# Fitting a minibinder to a cytochrome P460 domain

This site mixes aromatic and aliphatic side chains with lysines, asparagines and glycine-rich loops. A binder must cover the greasy patches without stranding the polar groups beside them. The target is a cytochrome P460 domain-containing protein from Pseudomonadota, and the binder is a helical protein of 74 residues.

Target: MAIAGCTLQSDSGAGSSAATGQPLPFSGKDSMAYAAKLWRGMQQANLVGSNRIMSTPYTGQHPHGAILDTIDRPFTLDGHTGYLIIKRNYGGEGVSKQAVANDPDKWLAAITVMYRREAGYDPENRNWFWAKYLPDGHLAKNPQGMALAGRVAKGANQGCIACHQSAPGGDYVFNHDRYR

Starting binder: MSLREELAALFDQAFRRVEAAGADISREEFESRIAALWFIADDYLFGADDETRRLVREAYRDLLRRFERLARRR

Structure prediction before any mutation:
């Protein structure tokens, strides 16, 4: 008896999130709109912007920037509660933990955010939404002008996902960086 | 391994995954995927000198050229 049909799928690249006319997984209009809403929610909670809650700066572990600080907590947006991770990236010539502690706004270069969205958003990658913001809340952009917000494509083989998949506990989070 | 070499290896790996996935990925989807790579590369560049930043930007732009050549062969 041959079970030739047991290979049940041709796993075409077209089965990925963007292949069939779907919104782009990264840099698309829906992702940009969601990132803007998320920023406003974080701002209202004093997690970003001029009145933000501060945390202790630490030396970043490769590949992250030279000096970071991090806040992580549950966060509710539009009735959904998911885990939120905010990493502030500090940079510039002369940056140090002391410099950042003394004047964090001077050295703040970017805010990198992970937010666990609702079930079904990106189950293959633990439903993480990723965004990088400038200090004023506009999204950072790549050299082609594409906004840095969304989900990483299926397969979890691009940069952030590949490294974060090895995190202890399997939830894509490296909390030990704070102790450096 | 230098920072430039490390980022070039990261970019090459990302391109090879697209190459292995076959001919169905659109230019828009490719651009979306390489935008996610910039998400990572930008973190490496805090504290890097101007020459390194310039070389990384050039390597990154080369990803799109590589894709365009691949797409023409399909």
């Amino acid at each position: 008896m041959a079970i030739a049909g047991c290979t049940l799928q041709s796993d075409s690249g077209a089965g990925s999130s963007a292949a069939t006319g779907q919104p782009l997984p990264f840099s698309g209009k829906d992702s940009m709109a969601y990132a803007a809403k998320l920023w406003r929610g974080m701002q209202q909670a004093n997690l970003v912007g001029s009145n933000r809650i501060m945390s202790t700066p630490y030396t970043g572990q490769h590949p992250h920037g030279a000096i970071l600080d991090t806040i992580d907590r549950p966060f509710t947006l539009d009735g959904h509660t998911g885990y939120l991770i905010i990493k502030r990236n500090y940079g510039g010539e002369g940056v140090s933990k002391q410099a950042v502690a003394n004047d964090p706004d001077k050295w703040l270069a970017a805010i990198t955010v992970m937010y666990r969205r609702e079930a079904g958003y990106d189950p293959e990658n633990r439903n993480w939404f990723w965004a990088k913001y400038l200090p004023d809340g506009h999204l950072a952009k790549n050299p082609q002008g594409m906004a840095l917000a969304g989900r990483v494509a299926k397969g979890a083989n691009q940069g952030c996902i590949a490294c974060h998949q090895s995190a202890p506990g399997g939830d894509y989070v490296f909390n030990h960086d704070r102790y450096r | 391994m230098s920072l430039r070499e490390e980022l070039a290896a990261l970019f090459d790996q990302a391109f090879r995954r697209v190459e292995a996935a076959g001919a169905d990925i659109s230019r828009e989807e490719f651009e979306s995927r390489i935008a996610a790579l910039w998400f990572i590369a930008d973190d490496y560049l805090f504290g890097a000198d101007d020459e390194t930043r310039r070389l990384v930007r050039e390597a990154y732009r080369d990803l799109l050229r590589r894709f365009e050549r691949l797409a023409r062969r399909r």

Every structure and every effect on binding described here is predicted by computer, not measured. Mutations are always in the binder, and each design is built from and compared with the reference, the best design so far.

## E to L at position 31, F to R at 39, R to E at 57

These mutations are predicted to weaken binding severely, leaving no reliable pose. In the reference, binder F39 sits in helix 2 among target F26, W130 and L148. Burying a charge there is the likeliest problem, though E31 also touches target M146.

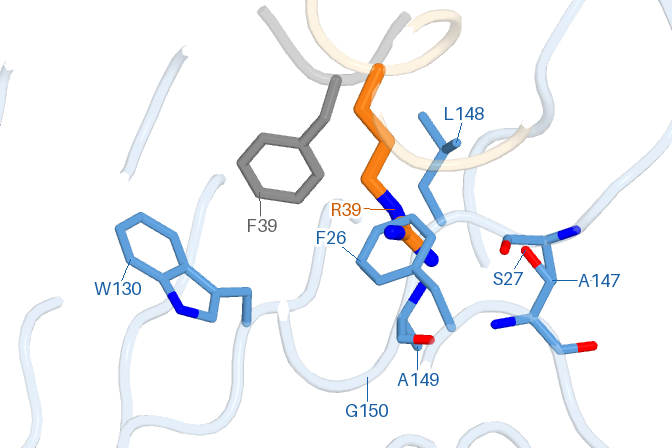
F to R at position 39, overlaid on the reference pose near target F26, W130 and L148, with the old side chain gray, the new orange and the target blue. Only one of the repeated predictions is pictured each time, with dashes for its possible hydrogen bonds; the text follows the consensus of the predictions, so the two can differ.

## A to V at position 36, D to L at 43, Y to H at 60

Affinity is expected to drop sharply, and the binder cannot be placed with confidence. Binder D43 pairs with target H64 and K132, polar bonds that leucine cannot make. The contacts of A36 with target F26 and Y60 with target N142 are also at stake.

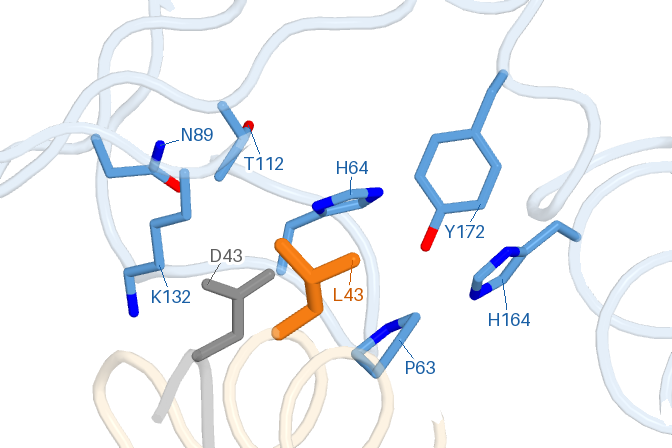
D to L at position 43, near target H64, N89 and K132.

## E to R at position 6, A to F at 36, D to S at 42

This design is predicted to boost binding and becomes the reference. Alanine 36 reaches only target F26, while phenylalanine adds W130, V152 and C160, plausibly filling a hydrophobic hollow. Binder S42 replaces a salt bridge to target K132 with a hydrogen bond, and R6 finds no lasting partner.

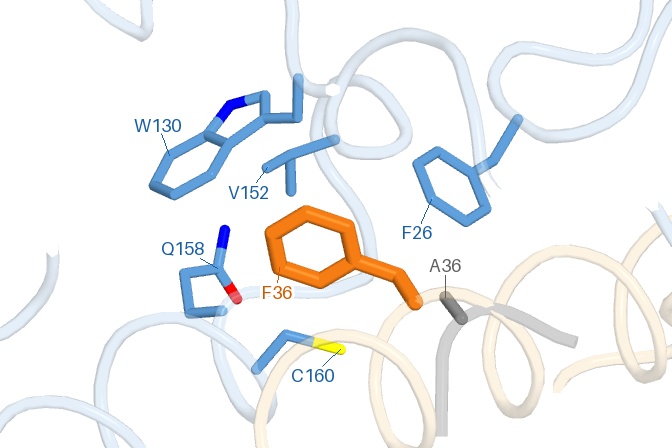
A to F at position 36, among target F26, W130, V152 and C160.

## R to F at position 17, E to F at 29, W to L at 38

The combination is predicted to diminish binding drastically, with no dependable pose. Binder R17 and E29 only graze the target, but W38 lies against target N142, P143 and L148. Leucine may be too small to replace that broad ring.

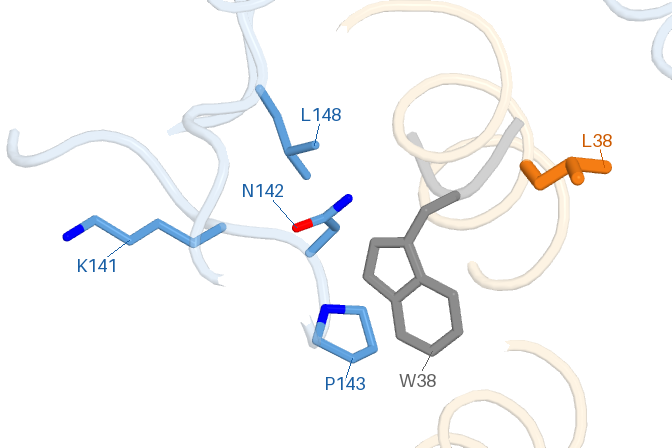
W to L at position 38, overlaid on the reference pose beside target N142, P143 and L148.

## R to E at position 17, F to Y at 36, I to L at 40

A large reduction in affinity is expected. As the pose shifts, binder Y36 keeps target F26 and V152 but loses W130 and C160, and L40 lets go of target H164. E17 remains peripheral.

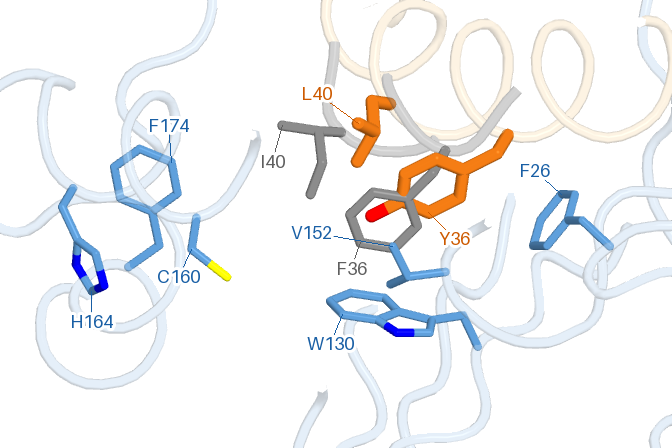
F to Y at position 36 and I to L at 40, near target F26, W130 and H164.

## F to L at position 36, L to Q at 37, R to Q at 57

This trio is predicted to weaken binding greatly. Binder L36 holds target W130 and V152 but gives up F26 and C160, suggesting that it fills the hollow less well than a ring. Neither glutamine keeps its predecessor's faint contact.

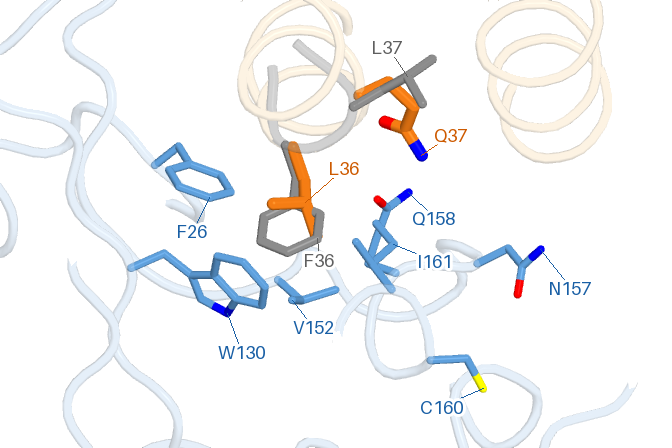
F to L at position 36 and L to Q at 37, near target F26, W130 and C160.

## E to D at position 31, F to Y at 36, R to M at 61

Together these are expected to reduce affinity. Binder Y36 gains a hydrogen bond to the backbone of target Q158, again without touching W130 or C160. D31 still meets target M146, while position 61 in helix 3 leaves target P143.

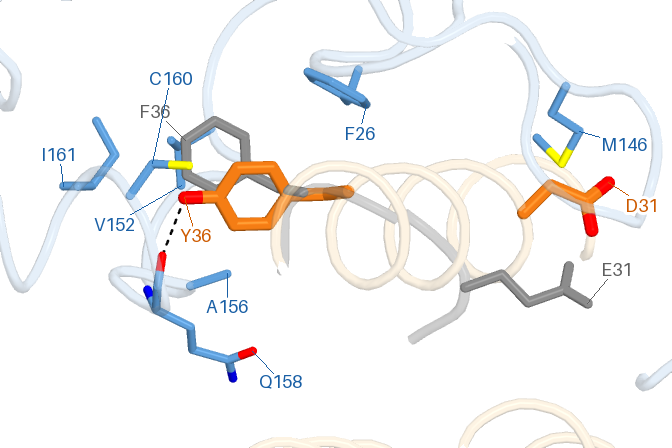
F to Y at position 36 and E to D at 31, near target F26, M146 and Q158.

## R to E at position 6, E to L at 31, F to D at 46

Binding is predicted to weaken. Binder D46 trades packing on target A109 and A110 for a hydrogen bond to N89 and a salt bridge to K132. Meanwhile binder D43 loses its own bridge to that lysine, so the acids may compete. L31 stays on target M146.

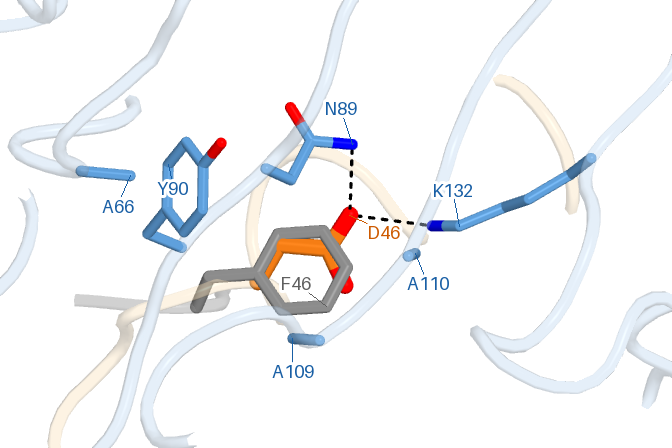
F to D at position 46, near target N89, A109 and K132.

## I to Y at position 25, R to L at 33, F to D at 46

These changes are predicted to strengthen binding and are carried forward. Binder Y25, in a loop that had no stable hold, packs against target K154 and hydrogen-bonds to the backbone of K154 and G155. Binder D24 and E29 also engage K154, and L33 covers target A153 as well as A156. D46 makes the same bonds as in the previous design, so the difference probably comes from its companions.

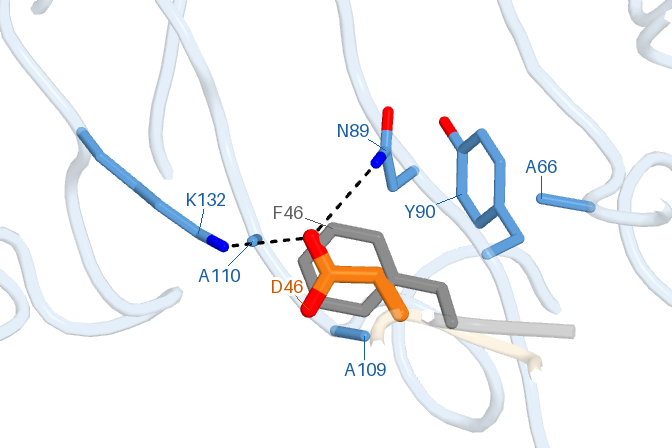
F to D at position 46, beside target N89, A110 and K132.

## R to E at position 6, D to A at 24, A to W at 35

This set is predicted to diminish binding. Binder W35 reaches target L148, A149 and G150, but the pose moves and both positions 24 and 25 release target K154. The bulkier side chain may gain local contact at the loop's expense.

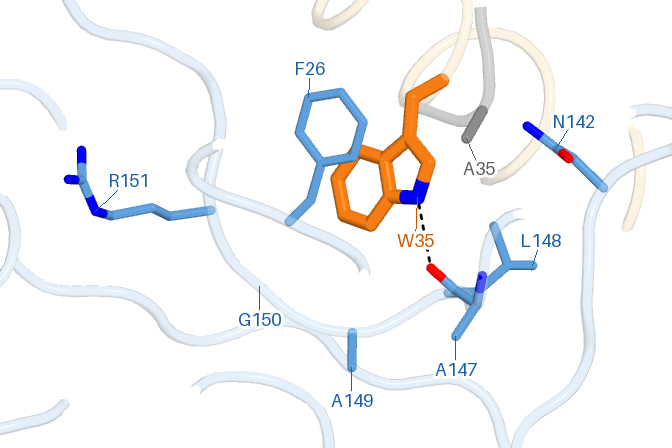
A to W at position 35, near target F26, L148 and G150.

## I to Q at position 34, F to Y at 36, D to F at 46

Predicted affinity is essentially unchanged, and the reference stays. Binder Y36 keeps most of the phenylalanine's contacts, so the hydroxyl seems tolerable in this pose. F46 recovers target A109 and A110, and binder D43 regains its bridge to target K132. Q34 only brushes target N142.

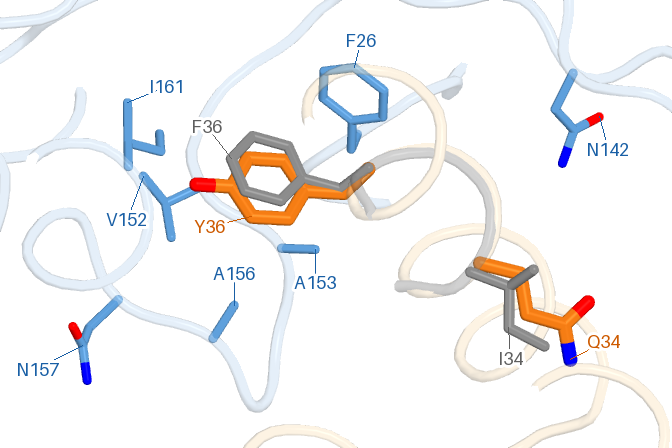
F to Y at position 36 and I to Q at 34, near target F26, V152 and N142.

## Y to V at position 25, I to S at 40, S to K at 42

Here binding is predicted to weaken dramatically, and no trustworthy pose emerges. Valine cannot reproduce the tyrosine's bonds, and serine offers target I161 little to pack against. Binder K42 would also put a positive charge beside target K132.

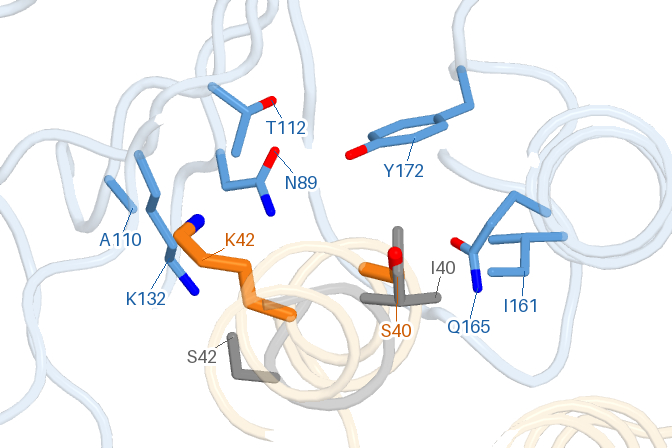
S to K at position 42 and I to S at 40, overlaid on the reference pose near target K132 and I161.

## R to E at position 6, Y to I at 25, A to G at 41

The expected result is much lower affinity. Binder I25 loses target K154 and G155, and D24 loses its backbone bond to K154, which supports a role for the loop as an anchor. Glycine 41 makes no lasting contact but may loosen helix 2.

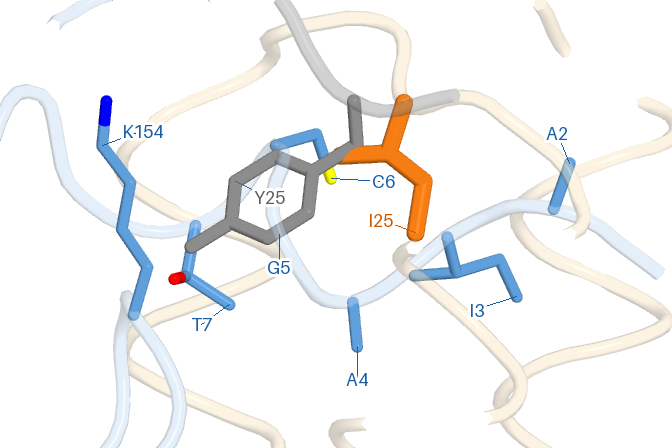
Y to I at position 25, with target G5, C6, T7 and K154.

## A to K at position 35, F to M at 39, D to A at 46

These mutations are predicted to diminish binding heavily, leaving the pose uncertain. Lysine brings bulk and charge to where binder A35 meets target F26 and M146. Methionine removes the ring at 39, and alanine cannot bond to target N89 or K132. Any of these could contribute.

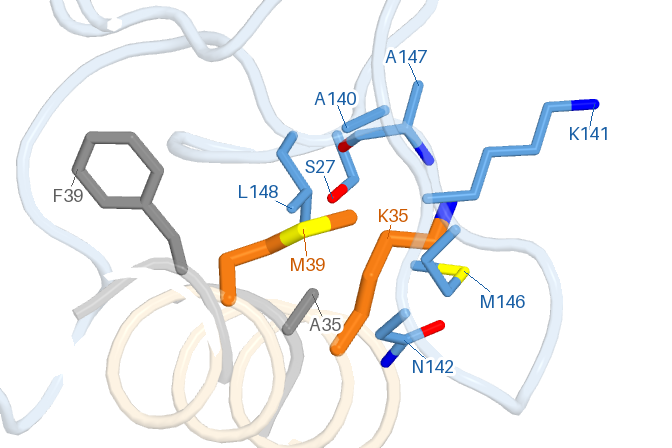
F to M at position 39 and A to K at 35, overlaid on the reference pose near target M146 and L148.

## R to E at position 17, I to G at 34, L to M at 64

This design is expected to enhance affinity and becomes the reference. Where arginine only skimmed the target, binder E17 in helix 1 packs on target G159 and C160 and hydrogen-bonds to the C160 backbone. It made no such bond in the earlier design with E17, so context seems to matter. Contacts reveal little about G34 and M64, which stay marginal.

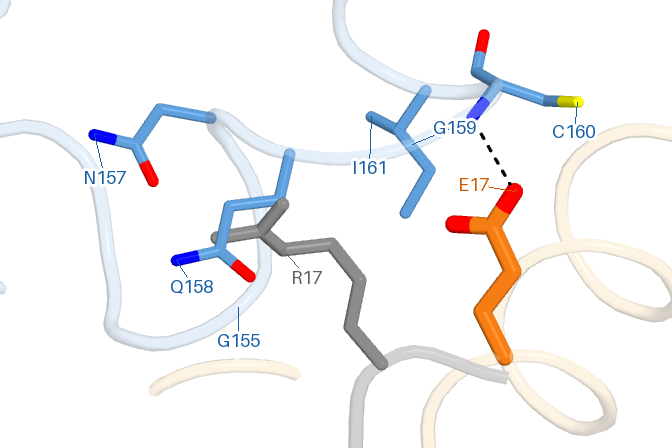
R to E at position 17, beside target G159 and C160.

## S to A at position 32, A to R at 35, D to S at 43

A steep loss of binding is predicted, with no credible pose. Alanine cannot keep the hydrogen bond from binder S32 to the backbone of target F26, and arginine probably crowds position 35. Serine lacks the charge and reach with which binder D43 engages target H64, K87 and N89.

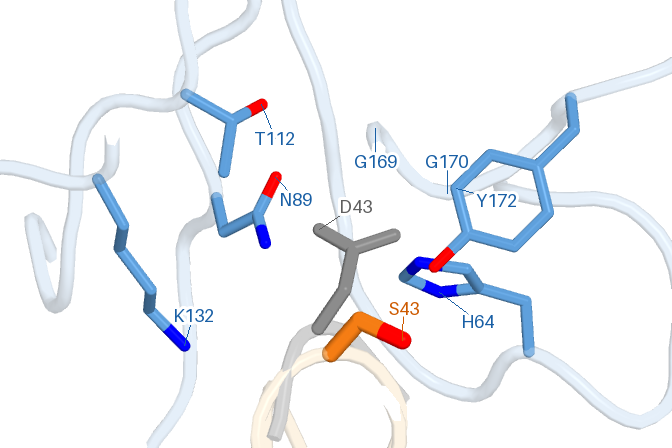
D to S at position 43, overlaid on the reference pose near target H64, N89 and K132.

## What this target wants from a binder

The best design carries R6, E17, Y25, L33, G34, F36, S42, D46 and M64. It is predicted to bind far more strongly than the start, with a confidently modelled interface.

Final binder: MSLRERLAALFDQAFREVEAAGADYSREEFESLGAFLWFIASDYLDGADDETRRLVREAYRDLMRRFERLARRR

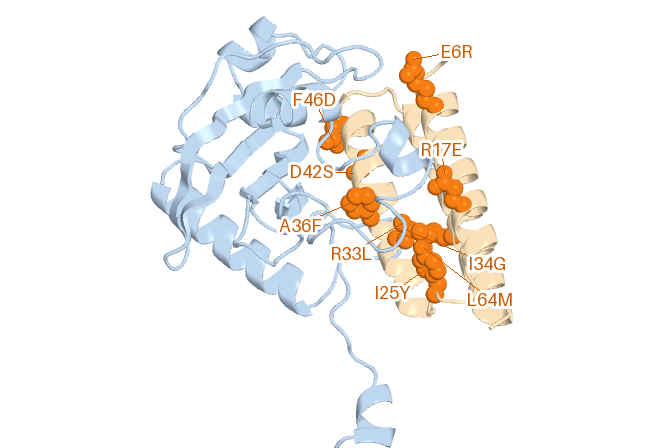
The final complex, with the target pale blue, the binder pale orange and side chains that differ from the start as orange spheres.

Because mutations come in groups, individual preferences are inferences. The predictions favor an aromatic core on helix 2: binder F36 and F39 around target F26, and W38 against target P143 and L148. Beside them, they favor a small residue at binder position 35 and serine at 32.

Around that core, the predictions favor binder D43 facing target H64, K87 and N89, S42 bonding to target K132, and Y60 on target N142. Binder Y25 and E29 hold target K154, and E17 meets the backbone of target C160. Position 46 appears to accept either aspartate or phenylalanine.

The predictions argue against removing the core rings, adding bulk at 35, placing a positive charge near target K132, or replacing D43 or Y25 with side chains that cannot keep their bonds.